Side-chain substitutions in a minibinder against an Apea-like HEPN protein

The target was a bacterial Apea-like HEPN domain-containing protein.

Target sequence: MSEKQWLENNRYYPTIEEKKLKSIFYFSLIWNIFEKECCQKNASIGNHPKKLAEKINSIIDSNLLNEIFQYFKNRYIENGDANDIFNRFDFGREPASTTYKNFVKDRLLKEETTNQEKLQSLLYIAFRLRNNLFHGIKNVEELYKQNKNFKQINSLLMAIIEQKSYCR

Starting binder sequence: SLKERLRAAFERTKLLVKIGWLYRPARDGDPDANAPNVMSRADYARVMRELRASVDRVFALLREAGGAVTFDDVDD

Predicted complex (target, then binder):
């Protein structure tokens, strides 16, 4: 067994291909822009998801919202209920955290959701993915699946940043 | 040069993302606190502050370049 293989097998040397981290890397850049341009340099889960969804749901591409919302619905909902991946998705321990998580769950389970509800739910997911990333809270999902989650969120955030004049 | 400084900031940002993914902070009562992929909460928080600072530096250098240097020039 080579020295490199030993280090990789024992997880001392990063063997993860950079393409599996590409969207996570770009998310760090895109979030910086989103927070500064759309969240007054101070993103808050108790403020911006609801406020932005109210202001811009009608000007974001509905097809894009539907595709991203369906992606997370497929990821989190199985047999008409939230799956283990969603149930373990850490929203924090504050009372308000339960409200945000239930908002997302209820909308993912609904048969018909408005663009405003989709956007607000997706922003709650984005804010929690960002918070968990920066606090080292790992999801149960494998790295390549997390990269796909961030790719979807990056697409959403880029579309929102394009509408930054309406975000204030 | 400005291009060299931008590339360095890009590579540092990539490294900090990799560290953030490969390591986790220690938890209260952590049975695996001494595992090689576990660092103190203080150290993990420092890595994340450095990541945010490195991202800010990338954008500061891009602004200084005024369009003369792009992501394609430094993101191989």
């Amino acid at each position: 067994m080579s020295e490199k293989q030993w280090l990789e097998n024992n997880r001392y040397y990063p063997t993860i291909e950079e393409k599996k981290l590409k969207s996570i890397f770009y998310f760090s850049l895109i979030w910086n822009i989103f927070e500064k341009e759309c969240c007054q340099k101070n993103a808050s889960i108790g403020n911006h998801p609801k406020k932005l969804a109210e202001k811009i749901n009608s000007i974001i591409d509905s097809n894009l919202l539907n595709e991203i919302f369906q992606y997370f619905k497929n990821r989190y909902i199985e047999n008409g209920d939230a799956n283990d991946i969603f149930n373990r998705f850490d929203f924090g321990r504050e009372p308000a955290s339960t409200t945000y998580k239930n908002f997302v769950k209820d909308r993912l389970l609904k048969e018909e959701t408005t663009n405003q509800e989709k956007l607000q739910s997706l922003l709650y997911i984005a804010f929690r993915l960002r918070n968990n990333l920066f606090h080292g809270i790992k999801n149960v999902e494998e790295l390549y699946k997390q990269n796909k989650n961030f790719k979807q969120i990056n697409s959403l955030l880029m579309a929102i940043i394009e509408q930054k004049s309406y975000c204030r | 040069s400005l291009k060299e400084r931008l590339r360095a900031a890009f590579e540092r940002t990539k490294l900090l993302v990799k560290i953030g993914w490969l390591y986790r902070p220690a938890r209260d009562g952590d049975p695996d606190a001494n595992a090689p992929n576990v660092m103190s909460r203080a150290d993990y928080a420092r890595v994340m502050r450095e990541l945010r600072a490195s991202v800010d530096r990338v954008f500061a250098l891009l602004r200084e370049a005024g369009g003369a240097v792009t992501f394609d020039d430094v993101d191989d």

All structures and binding effects here are computed predictions, presumably reasonable but not measured.

The first step combined K14L and Y23W, and the variant looked like a worse binder than the starting design in the prediction. Binder Lys14, in the first helix, had rested against target Phe25, while Tyr23, in the following loop, made a backbone hydrogen bond to target Lys138. The variant could not be placed reliably, leaving the cause unclear, and both substitutions were dropped.

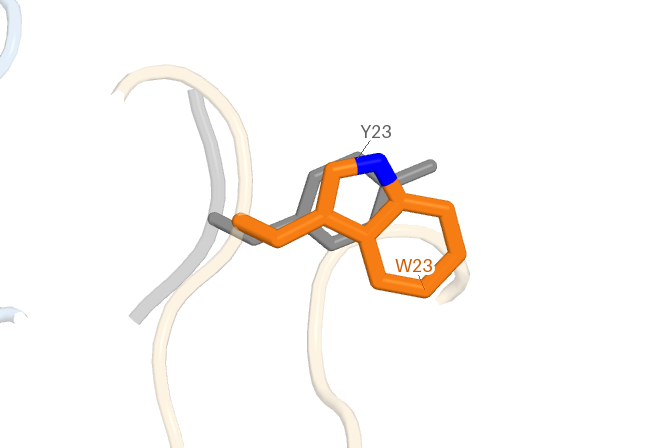
Y23W is shown with the old side chain gray and the new one orange; target residues, blue in other close-ups, are too distant to be drawn. These views use one predicted model apiece and draw its polar contacts as dashes; some don't hold up in repeat predictions, and the text doesn't count them.

Next came K14Q with L22A, which hurt predicted binding badly. Binder Leu22 had lain against target Pro14 and Ile16, a nonpolar patch that alanine might not reach, while glutamine removed the charge at binder position 14. No dependable complex emerged to show which change mattered more.

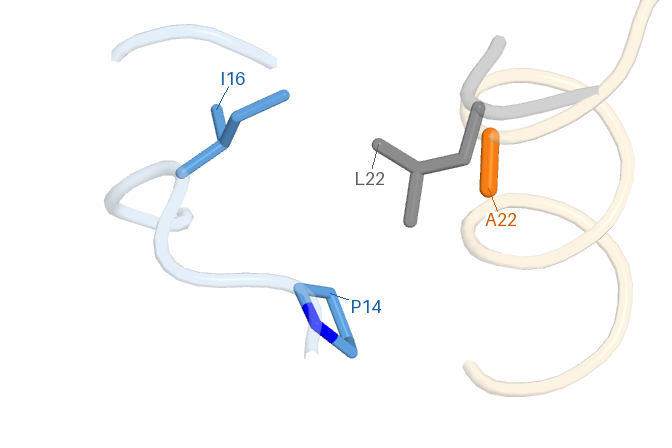
L22A is overlaid on the earlier pose beside target Pro14 and Ile16.

With P36L and M48F, the complex was predicted to form far less readily. Binder Pro36 was a loop residue without steady target contact, whereas Met48, in the second helix, touched target Phe134. A rigid ring may have fitted poorly where flexible methionine had sat, or losing proline may have loosened the loop.

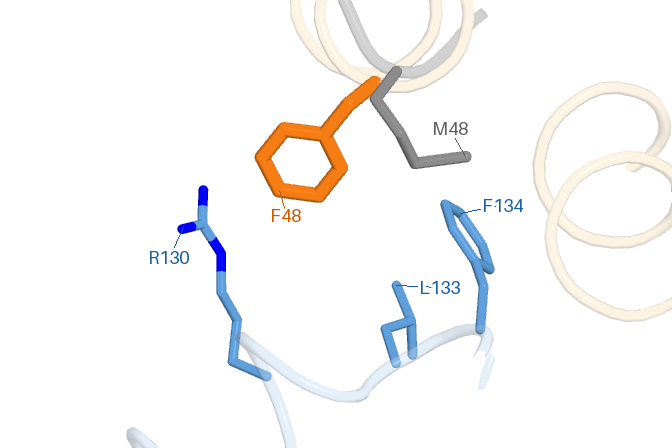
M48F is shown with target Arg130, Leu133 and Phe134.

Against the best design so far, still the starting sequence, F71G with D75T was computed to be far worse. In the binder's tail, Phe71 had covered target Leu29 and Asp75 had hydrogen-bonded to target Tyr26. Glycine offers no side chain for burial and threonine lacks the carboxylate, so both contacts may have suffered, although the new arrangement was uncertain.

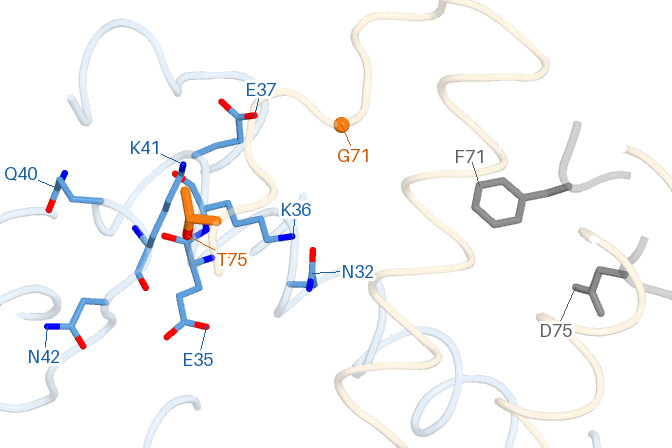
F71G and D75T are overlaid on the earlier pose, with target residues including Asn32, Glu35 and Lys36.

According to the model, P25R with M48K likely diminished binding greatly. Binder Pro25 had met target Gly136 from the loop, and binder Met48 had met target Phe134. Both nonpolar side chains became charged ones, which are costly to bury, but without a trustworthy pose this explanation remained an inference.

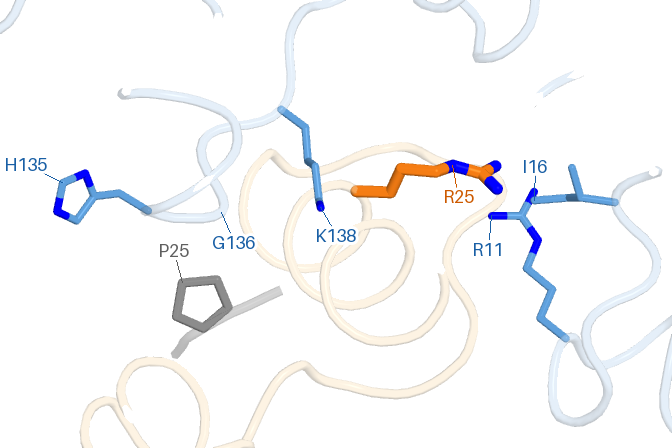
P25R is overlaid on the earlier pose near target residues including His135, Gly136 and Lys138.

The binder was then changed by R52A and D56R, and predicted binding was impaired. In its second helix, Arg52 had formed a salt bridge with target Glu35 and touched target Phe134, though close to the target's like-charged Arg130. Binder Asp56 had engaged target Asn32 and Lys36. The new contacts were unresolved, but removing one charge and reversing the other would presumably break both salt bridges.

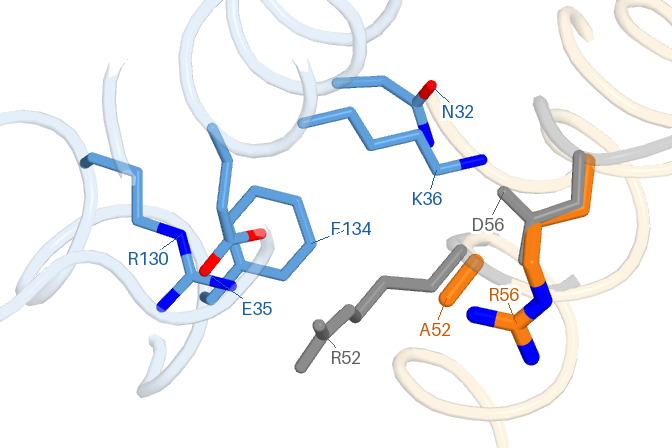
R52A and D56R are overlaid on the earlier pose with target Asn32, Glu35, Lys36, Arg130 and Phe134.

The variant carrying V17S and W21K looked like a much weaker binder in the model. Binder Val17 had touched target Phe25, and binder Trp21 had sat among target Ile16, Leu21, Leu143 and Gln146. A hydroxyl and a charged amine probably suited this largely hydrophobic surface poorly, and no clear binding mode was found.

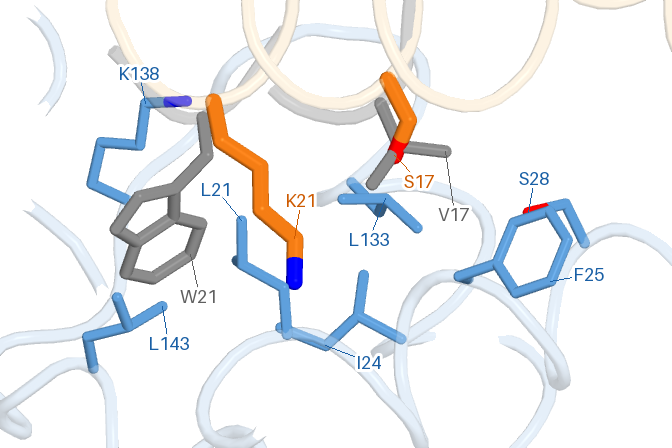
V17S and W21K are overlaid on the earlier pose near target residues including Leu21, Phe25 and Leu143.

The next step, F10Y with R52Y, severely hurt predicted binding. Binder Phe10, in the first helix, had leaned on target Phe25, and tyrosine added a hydroxyl that may have lacked a partner there. Tyrosine at binder position 52 could not preserve the salt bridge to target Glu35. The modelled complex was too uncertain to distinguish these possibilities.

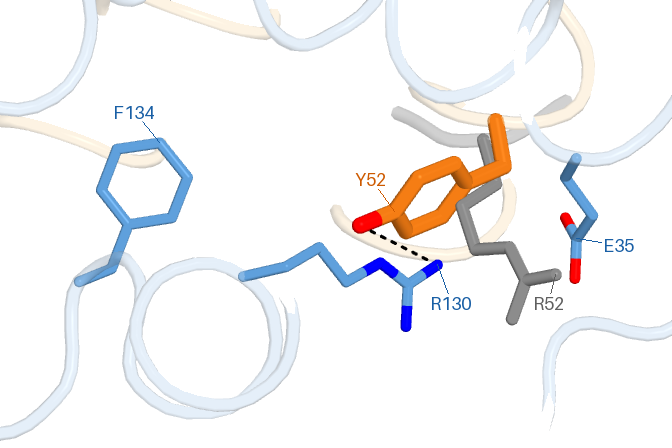
R52Y is shown with target Glu35, Arg130 and Phe134.

After F10M and G20N, the complex was expected to form less readily. Methionine removed the binder's aromatic ring beside target Phe25, while asparagine added a side chain where binder Gly20 had made a backbone hydrogen bond to target Lys138. Looser packing or crowding could have been responsible, but neither new residue could be located with confidence.

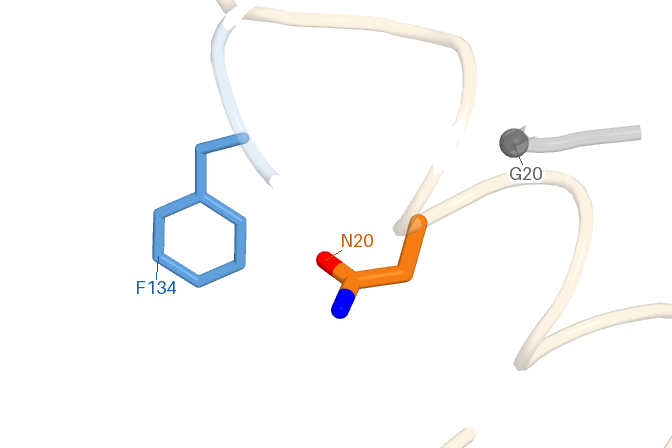
G20N is shown beside target Phe134.

Compared with the still unchanged starting design, T13M with W21D was predicted to be far worse. Binder Thr13 had touched target Phe25, and methionine needed more room. Aspartate put a negative charge where binder Trp21 had met mostly nonpolar side chains. As with lysine, burying a charge was a plausible penalty, though no reliable pose confirmed it.

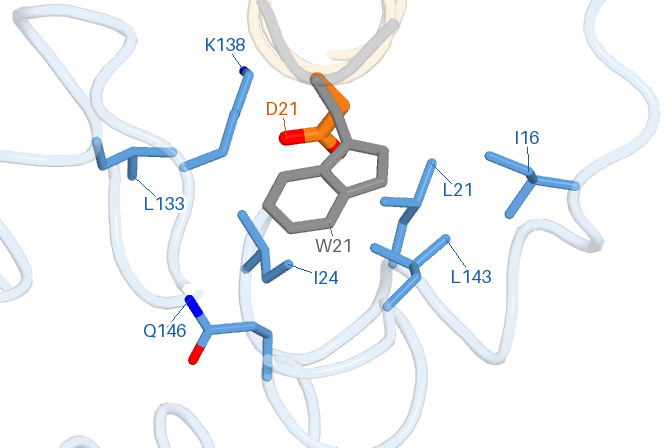
W21D is overlaid on the earlier pose among target residues including Ile16, Leu21 and Leu143.

The model indicated that W21A with L51Y likely enhanced binding greatly, and this variant became the best design so far. Binder Ala21 nestled against target Leu133 and Leu143. In the binder's second helix, Tyr51 kept leucine's contact with target Phe134 and added packing and a hydrogen bond to target Ser28.

The whole binder also shifted. Its Phe10 reached target Leu29 and its Val17 reached target Phe134, while its Glu11 approached the like-charged target Glu18. The bond from binder Gly20 to target Lys138 disappeared, as did contacts with target Gly136. A small nonpolar residue at position 21 may have allowed a better seating of the helices, but neither substitution was tested alone.

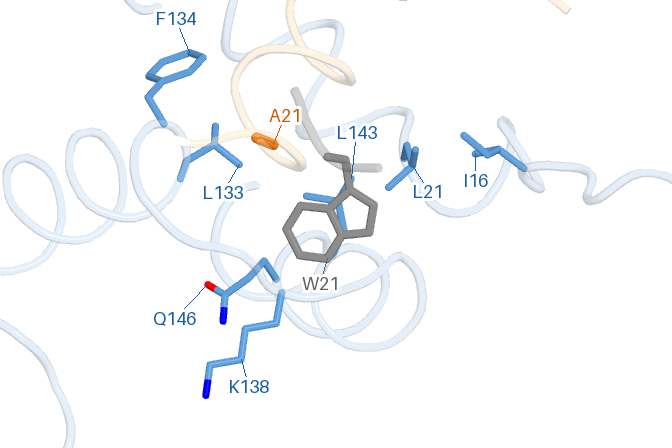
W21A is shown among target residues including Ile16, Leu21, Leu133 and Leu143.

This new design was changed by Y44F and Y51F, and predicted binding was impaired. Both rings touched target Phe134, but without their hydroxyls, binder position 44 lost its hydrogen bond to that residue's backbone and position 51 lost its bond to target Ser28. Binder Val17, Lys18 and Val55 also lost some packing. At least one hydroxyl seemed useful, and both tyrosines were retained.

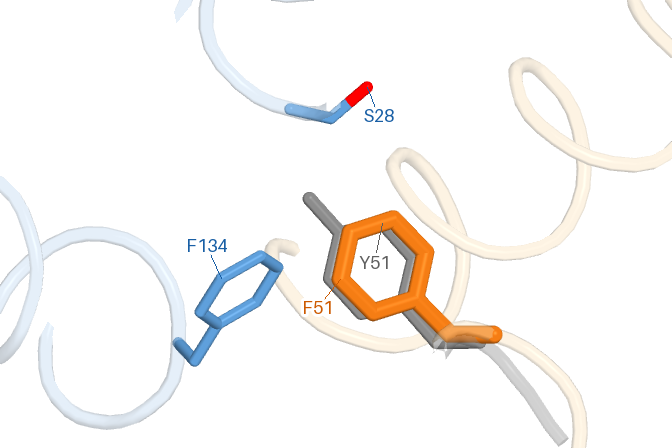
Y51F is shown with target Ser28 and Phe134.

The F10W and F59L variant looked like a better binder in the prediction and became the best design so far. Binder Trp10 met target Phe25, Tyr26 and Leu29, and binder Leu59 met target Leu29, Asn32 and Ile33, just as the phenylalanines had. The contacts therefore did not explain the gain, although redistributing bulk around target Leu29 may have improved the fit. Some packing by binder Val17 and Lys18 was lost, as was the hydrogen bond from binder Tyr51 to target Ser28, suggesting that this bond was dispensable.

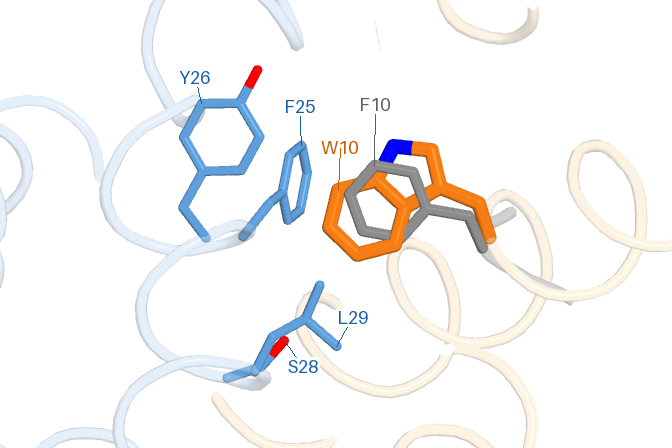
F10W is shown with target Phe25, Tyr26, Ser28 and Leu29.

Then came N37I with Y44N, which hurt predicted binding and was not kept. Binder position 37, in the loop, had no lasting target contact before or after. Binder Asn44 only grazed target Phe134, probably being too short to reach the backbone group that tyrosine had hydrogen-bonded, though an indirect effect of the loop substitution remained possible.

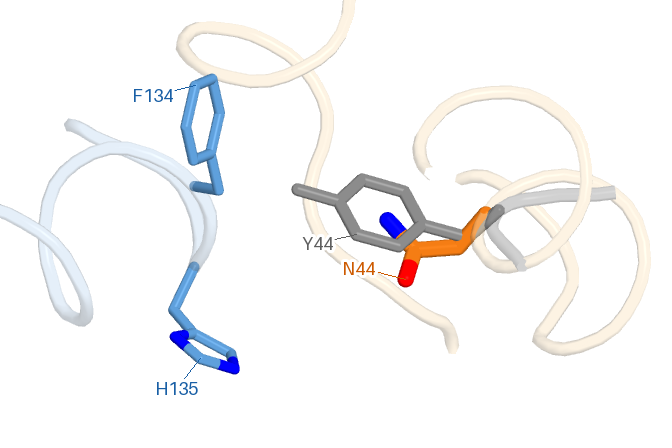
Y44N is shown with target Phe134 and His135.

With K14L and L62M, the modelled complex formed less readily, and the pair was discarded. Binder Leu14 still touched target Phe25 but lacked lysine's packing and salt bridge with target Glu18. Binder Met62 lost the faint contact that leucine had made with target Leu29. Gains elsewhere, including a salt bridge from binder Asp75 to target Lys22 and the restored bond to target Ser28, did not compensate. The missing lysine seemed the likeliest cause.

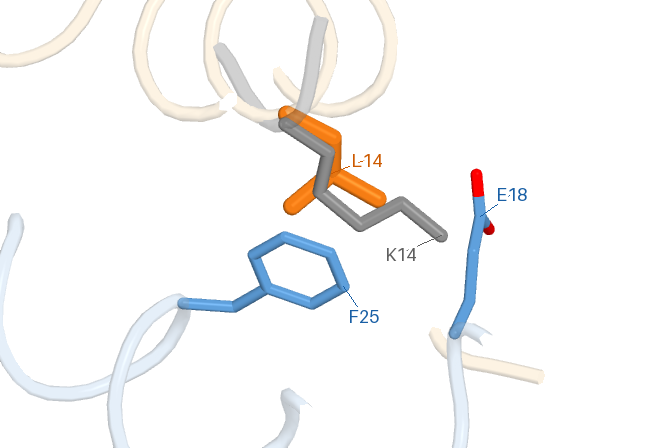
K14L is shown with target Glu18 and Phe25.

Set against the best design so far, Y23V with Y44K was computed to be about equivalent and was not carried forward. Neither residue at binder position 23 held a steady target contact. Binder Lys44 preserved the hydrogen bond to the backbone of target Phe134, and binder Ala21 gained a backbone-to-backbone bond with target Ile137. This suggested that reach and a hydrogen-bond donor mattered more at position 44 than an aromatic ring.

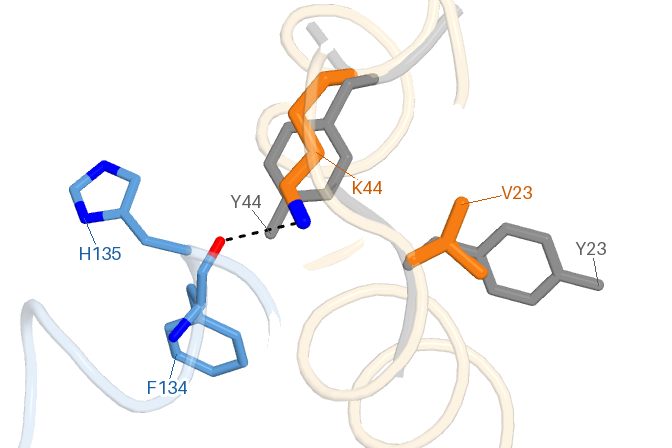
Y23V and Y44K are shown with target Phe134 and His135.

The best design overall carried F10W, W21A, L51Y and F59L, and was predicted to bind far better than the start, with a confidently modelled interface.

Final binder sequence: SLKERLRAAWERTKLLVKIGALYRPARDGDPDANAPNVMSRADYARVMREYRASVDRVLALLREAGGAVTFDDVDD

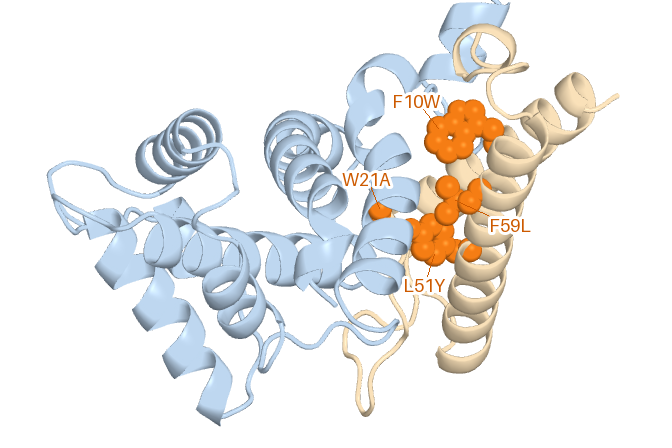
The final complex is shown with the target pale blue, the binder pale orange and the side chains that differ from the start as orange spheres.

For this target, the predictions favored broad hydrophobic coverage of its Phe25, Leu29 and Phe134. On the binder's first helix, that meant a large aromatic at position 10, valine at 17, and small Ala21 beside Leu22 against target Leu143. On the second, binder Met48 and Tyr51 covered target Phe134, while binder Val55, Val58 and Leu59 joined Phe71 of the tail around target Leu29. Because substitutions came in pairs, these individual preferences remained inferences.

Around that core, the predictions favored binder lysines at 14 and 18 facing target Glu18, a long hydrogen-bond donor at 44 reaching the backbone of target Phe134, and binder Asp56 bonding to target Asn32. They disfavored variants that put a charge at binder position 21 or 48, cut back Leu22 or Phe71, replaced the charged Lys14, Arg52 or Asp56, or left position 44 unable to bond to the target's backbone.